Side-chain swaps in an antibody Fv against a DUF2314 protein

The target is a DUF2314 domain-containing protein from Candidatus Magasanikbacteria, possibly a single domain of it: MSIPSFQNDHFELNDGEAIHQESPTTFYMPPIEARKNLKAGDLVKLIFRMKEKSSDEISVERMWVIVDRKEGEEYVGKLDNDPVGDVYLKAGDEVRFEPRHVIQIDKK

The starting Fv is: VH: EVQLVQSGAEVKKPGESLKISCKGSGYDFADHYISWVRQMPGKGLEWMGFIYPFGSKANYAPSFQGQVTISADKSISTAYLQWSSLKASDTAMYYCARLGRGPRTKGLDSWGQGTLVTVSS VL: DIQMTQSPSSLSASVGDRVTITCRASQSISSYLAWYQQKPGKAPKLLIYAASSLQSGVPSRFSGSGSGTDFTLTISSLQPEDFATYYCQQNNGRPYTFGQGTKVEIK

The site combines strand residues, including K45, E61, R62, W64 and D106, with a loop running from D80 to V84. All three VH CDRs and VL CDR3 reach it. Numbering is sequential along each chain; binder residues are labelled VH or VL, and unlabelled residues are the target's. Nothing here is measured in a lab: structures and outcomes alike are computed. Each variant is compared with the template, the best design so far.

The first variant swaps D to W at VH position 31, which forms a salt bridge with K45, and G to H at VH position 102, which grazes L43, W64 and D80. Predicted affinity turns out lower. No reliable pose emerges; lost charge pairing or added bulk could be responsible.

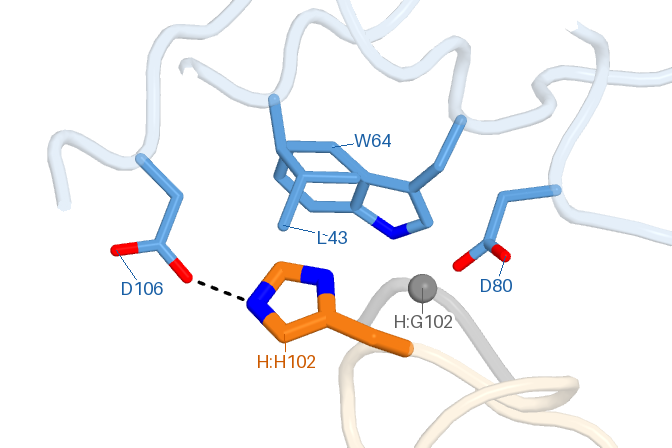
G to H at VH position 102 beside L43, W64, D80 and D106, with the old side chain gray, the new one orange and target residues blue. Throughout, dashed lines are the polar contacts of just the one model drawn; a bond that most other predictions lack is treated as absent in the text.

Next come G to S at VH position 55, which has no steady contact, and G to N at VH position 102. Introduced together, they are a predicted improvement for binding, and the variant becomes the template. Both new residues only brush the target, while VH K57 gains a salt bridge with E57. Replacing glycines may steady the loops, but neither swap can be credited alone.

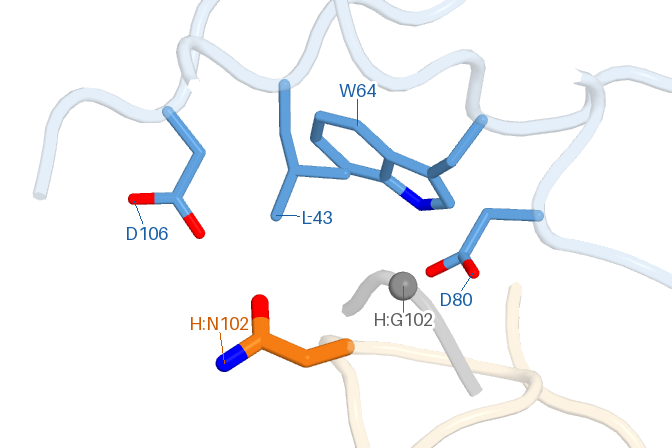
G to N at VH position 102, with L43, W64, D80 and D106.

In CDR3, G to N at VH position 100 and T to D at VH position 105 replace a residue without steady contact and one that now just skims D80. When these are modelled, the complex is greatly stabilized, and both are carried forward. Neither new residue holds the target, so the effect is probably indirect. The pose shifts, bringing VH F54 against V60 and E61 and VH K57 against G85.

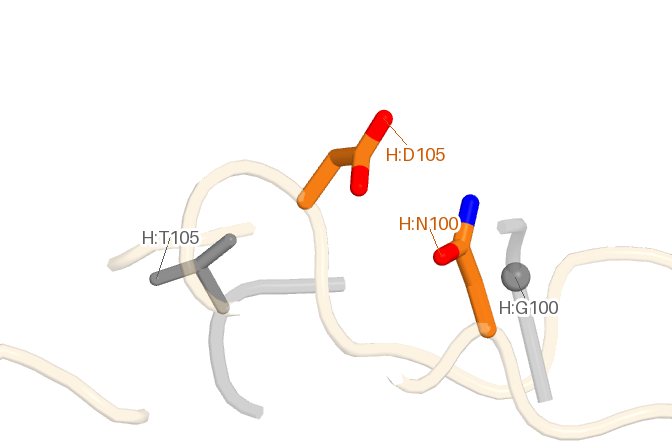
G to N at VH position 100 and T to D at VH position 105, with the old binder overlaid on the new pose.

Y to H at VH position 33 alters a ring resting on V84, and Y to F at VH position 52 alters one that touches E61 and V84 and hydrogen-bonds to the R62 backbone. The pair seems to hurt predicted binding badly. The complex cannot be placed with confidence, perhaps partly because phenylalanine lacks the bonding hydroxyl.

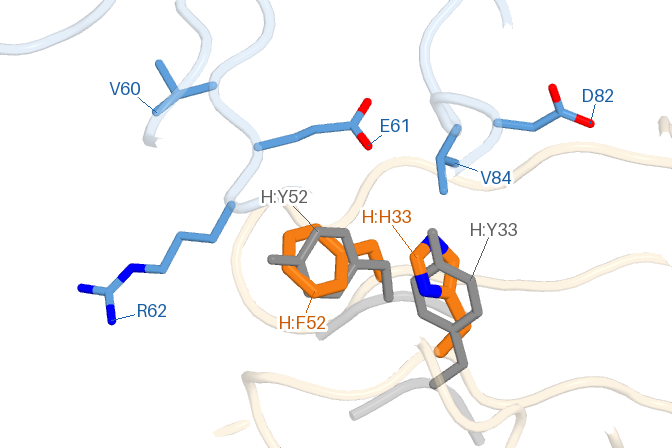
Y to H at VH position 33 and Y to F at VH position 52, with V60, E61, R62, D82 and V84.

D to E at VH position 31 lengthens the partner of K45, while P to I at VH position 103 replaces a ring lying against L43, W64 and D80. Computed affinity comes out lower. The salt bridge survives, but VH I103 misses L43, and the shifted pose takes VH F54 off V60 and E61. Proline's rigidity may matter, though the longer acid could also contribute.

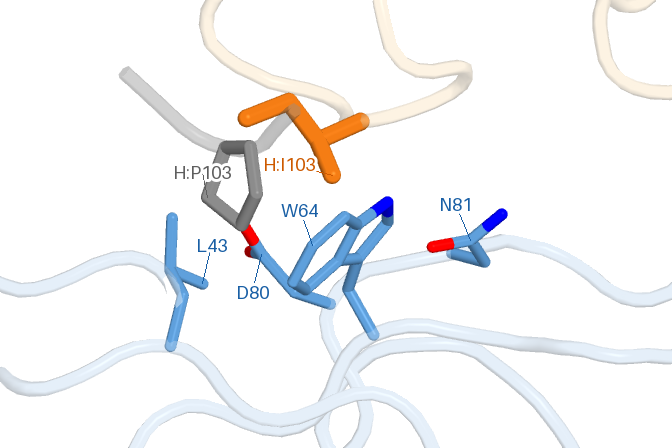
P to I at VH position 103 near L43, W64, D80 and N81, with the old binder overlaid on the new pose.

VH K57 pairs with E52 and lies along V84 and G85; VH N102 now touches W64 and hydrogen-bonds to D106. Swapping K to D at position 57 and N to I at position 102 is a large setback for predicted binding. No dependable pose results. Aspartate would plausibly repel E52, and isoleucine's side chain cannot hydrogen-bond.

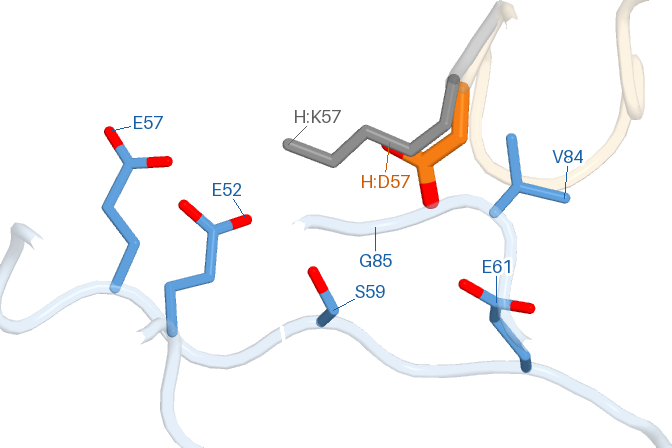
K to D at VH position 57, overlaid on the earlier pose, with E52, E57, S59, E61, V84 and G85.

A to R at VH position 58 and K to R at VH position 106 change residues that lightly touch V84 and D80, respectively. The modelled complex is essentially unaffected, and the template stays. VH R58 remains peripheral, and VH R106 adds a hydrogen bond to the D80 backbone without evident net benefit.

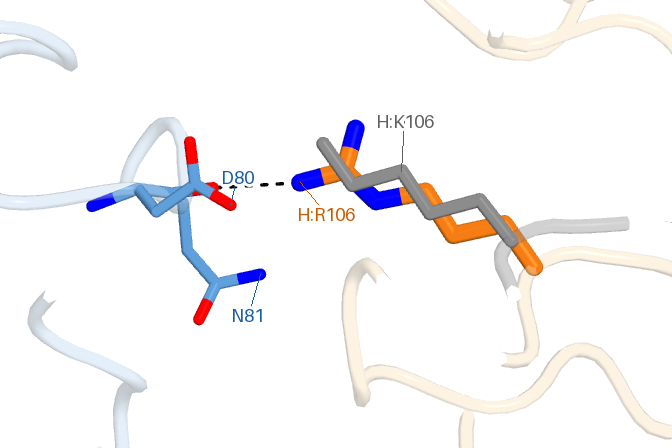
K to R at VH position 106, with D80 and N81.

D to P at VH position 31, made alone, replaces the acid that pairs with K45. It appears to hurt predicted binding severely. Proline makes no lasting contact, and the pose moves. The salt bridge probably matters, although proline may also distort CDR1.

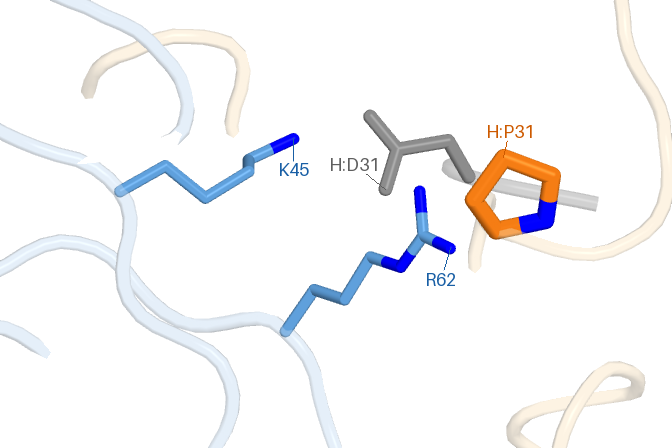
D to P at VH position 31, with K45 and R62.

The same acid changes again in D to Y at VH position 31, alongside F to L at VH position 54, whose ring covers V60, E61 and R62. Predicted affinity turns out much lower. In an altered pose, VH Y31 hydrogen-bonds to R62 while VH L54 loses its hold. That bond apparently cannot replace the salt bridge and the broad aromatic contact.

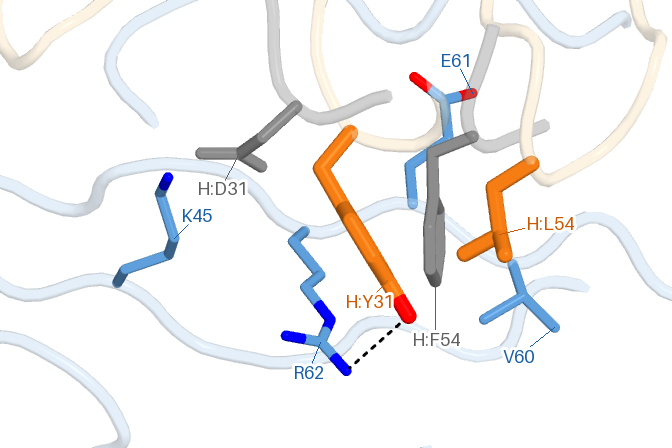
D to Y at VH position 31 and F to L at VH position 54, with K45, V60, E61 and R62.

R to Q at VH position 101 replaces a residue bonded to the R62 backbone and, through its own backbone, to N81. N to F at VH position 102 replaces the amide touching W64 and D106. Together they are a predicted setback. The N81 bond persists and VH F102 lies against L43, W64 and D106, but the hydrogen bonds to R62 and D106 disappear. Extra nonpolar contact seems a poor trade here.

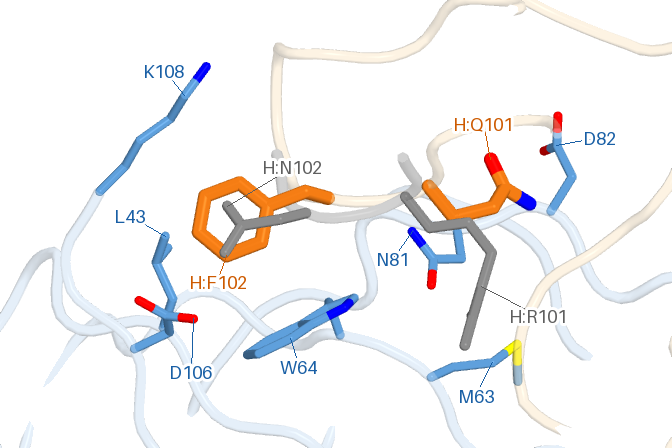
R to Q at VH position 101 and N to F at VH position 102, with L43, W64, N81 and D106 among the target residues.

VH R104 forms a salt bridge with D106, hydrogen-bonds to the G41 and D106 backbones, and touches L43 and K108. When R to W at position 104 is modelled, the complex is probably destabilized. Tryptophan keeps the packing and makes a backbone hydrogen bond to K108, but loses arginine's polar network, which likely suits this acidic spot better.

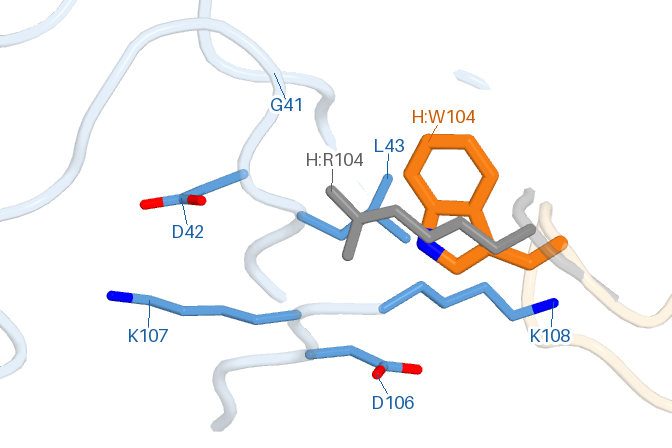
R to W at VH position 104, with G41, D42, L43, D106, K107 and K108.

Y to F at VH position 52 returns with F to S at VH position 54, changing both rings that lie along the V60 to R62 strand. The combination looks very harmful to predicted binding. No trustworthy pose is found, consistent with losing a hydroxyl and an aromatic surface at once.

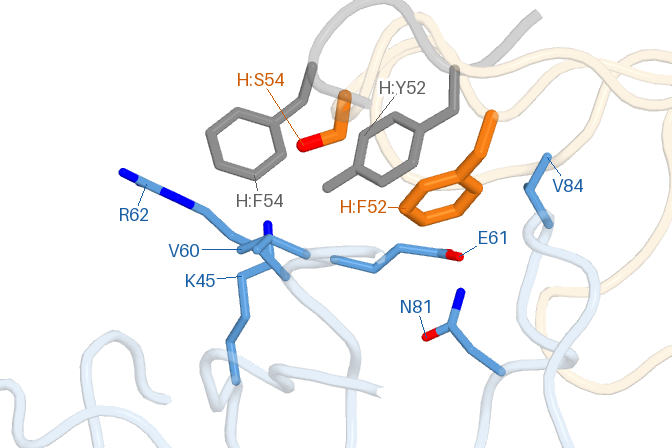
Y to F at VH position 52 and F to S at VH position 54, with V60, E61, R62 and nearby target residues.

R to M at VH position 104 replaces the salt-bridge partner of D106, and R to N at VL position 94 replaces a side chain bonded to the P83 backbone. Computed affinity falls sharply. The pose is uncertain; methionine lacks the charge and asparagine the reach, but their effects cannot be separated.

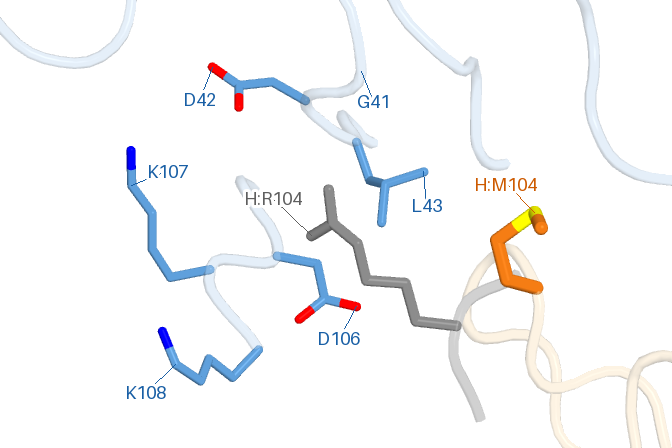
R to M at VH position 104, with G41, D42, L43, D106, K107 and K108.

K to L at VH position 106 changes a residue in only glancing contact with D80. It is a major setback for predicted binding. Leucine has no steady contact, and VH R101 loses its bond to N81. Since the earlier variant with arginine here held level, positive charge may help near this acidic loop or support the shape of CDR3.

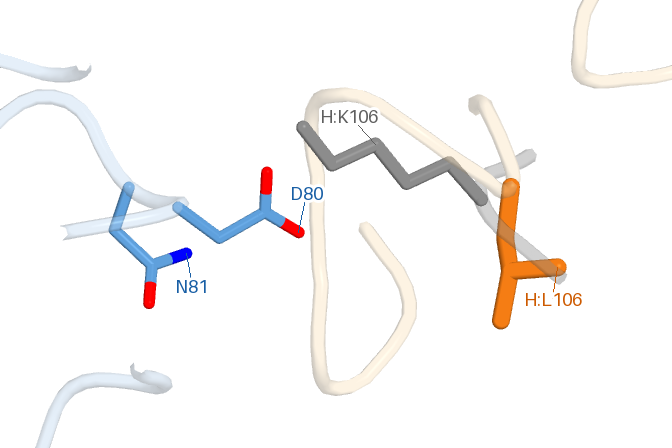
K to L at VH position 106, with D80 and N81.

P to K at VH position 103 puts a flexible, charged chain where the ring meets L43, W64 and D80. The modelled complex is strongly destabilized. Lysine retains L43 and W64 and gains a salt bridge with D106, yet VH R101 loses its bonds to R62 and N81. As with isoleucine, the inference is that proline holds CDR3 in a useful shape.

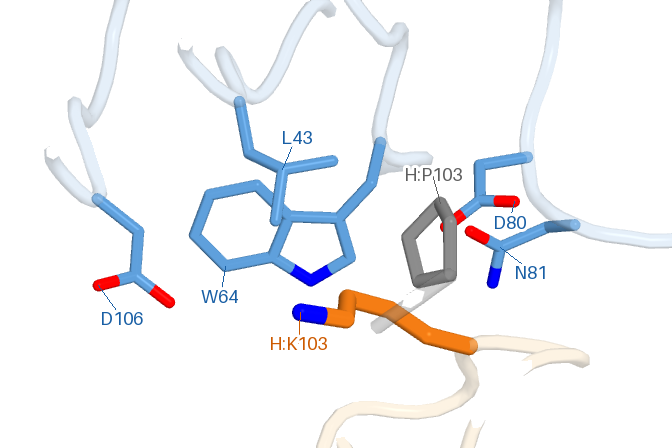
P to K at VH position 103 near L43, W64, D80, N81 and D106, with the old binder overlaid on the new pose.

Y to R at VH position 33 replaces the ring resting on V84. This seems to hurt predicted binding. Arginine pairs with E61, but VH F54 leaves V60 and E61, and VH R101 releases the R62 backbone. The new salt bridge may come at its neighbours' expense.

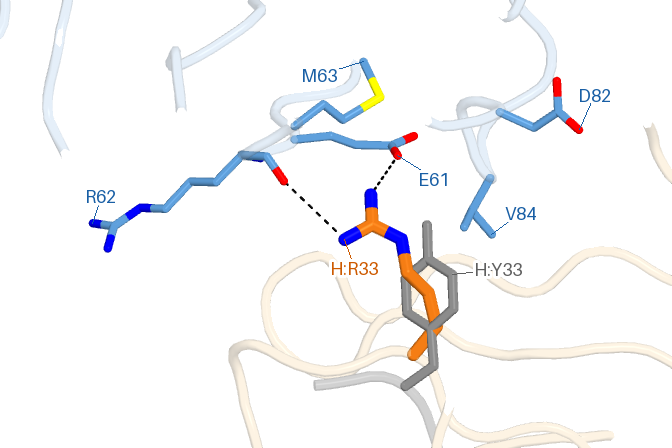
Y to R at VH position 33, with E61, R62, M63, D82 and V84.

S to G at VH position 55 and N to G at VH position 102 restore the original glycines, replacing a serine that skirts V60 and E61 and the asparagine bonded to D106. Predicted affinity turns out far lower. VH G102 only grazes W64, and the bond to D106 is gone. That loss and greater loop flexibility are both plausible causes.

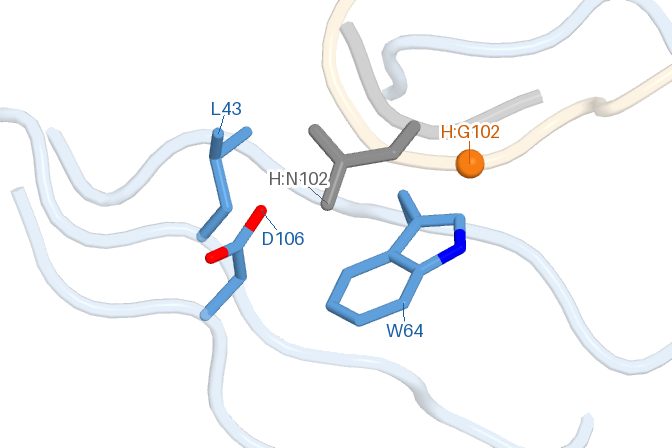
N to G at VH position 102, with L43, W64 and D106.

A to E at VH position 30 adds an acid at a position with no steady target contact. It is a predicted improvement for binding and joins the template. VH E30 only brushes R62, while VH K57 regains its salt bridge with E57. Attraction to R62 may help; the regained bridge is a weak explanation, since it also appears in poorer variants.

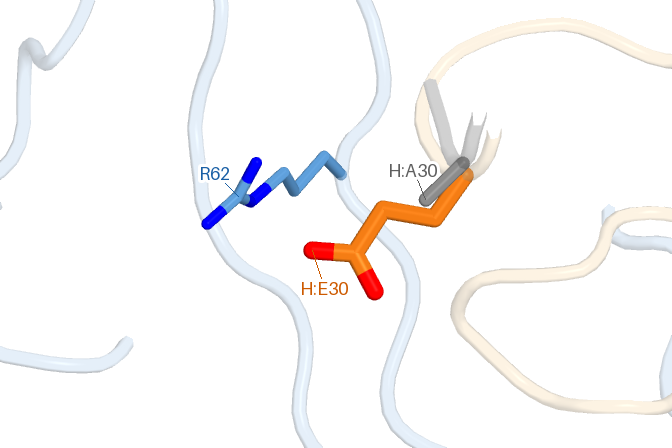
A to E at VH position 30, with R62.

This last template is the best design overall, with a confidently modelled interface and predicted binding far better than at the start. It carries VH E30, S55, N100, N102 and D105: VH: EVQLVQSGAEVKKPGESLKISCKGSGYDFEDHYISWVRQMPGKGLEWMGFIYPFSSKANYAPSFQGQVTISADKSISTAYLQWSSLKASDTAMYYCARLNRNPRDKGLDSWGQGTLVTVSS VL: DIQMTQSPSSLSASVGDRVTITCRASQSISSYLAWYQQKPGKAPKLLIYAASSLQSGVPSRFSGSGSGTDFTLTISSLQPEDFATYYCQQNNGRPYTFGQGTKVEIK

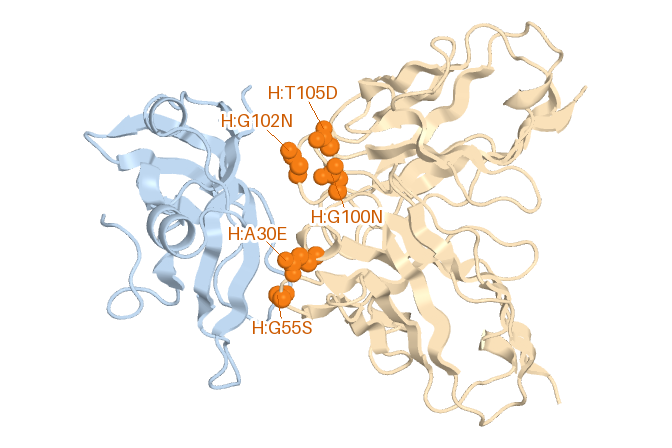
The final complex, with the target pale blue, the binder pale orange and the side chains that differ from the start as orange spheres.

Against this target, the predictions favor aspartate at VH position 31 for K45, with another acid at VH position 30 near R62. They favor VH Y52 and VH F54 along the V60 to R62 strand, aromatic cover for V84 from VH Y33 and VH F50, and VH K57 facing E52 and E57. In CDR3 they favor VH R101 reaching E61 and the R62 backbone, a small amide at VH position 102 and arginine at VH position 104 for D106, proline at VH position 103 against L43 and W64, and a basic residue at VH position 106. VH N100 and VH D105 help as a pair, even though the latter sits near the like-charged D106, and VL R94 bonds to the P83 backbone.

Several of these preferences rest on paired swaps and remain tentative. The predictions argue against trading polar anchors for nonpolar bulk, shrinking the CDR2 rings, restoring the glycines, or gaining a salt bridge at the cost of neighbouring contacts.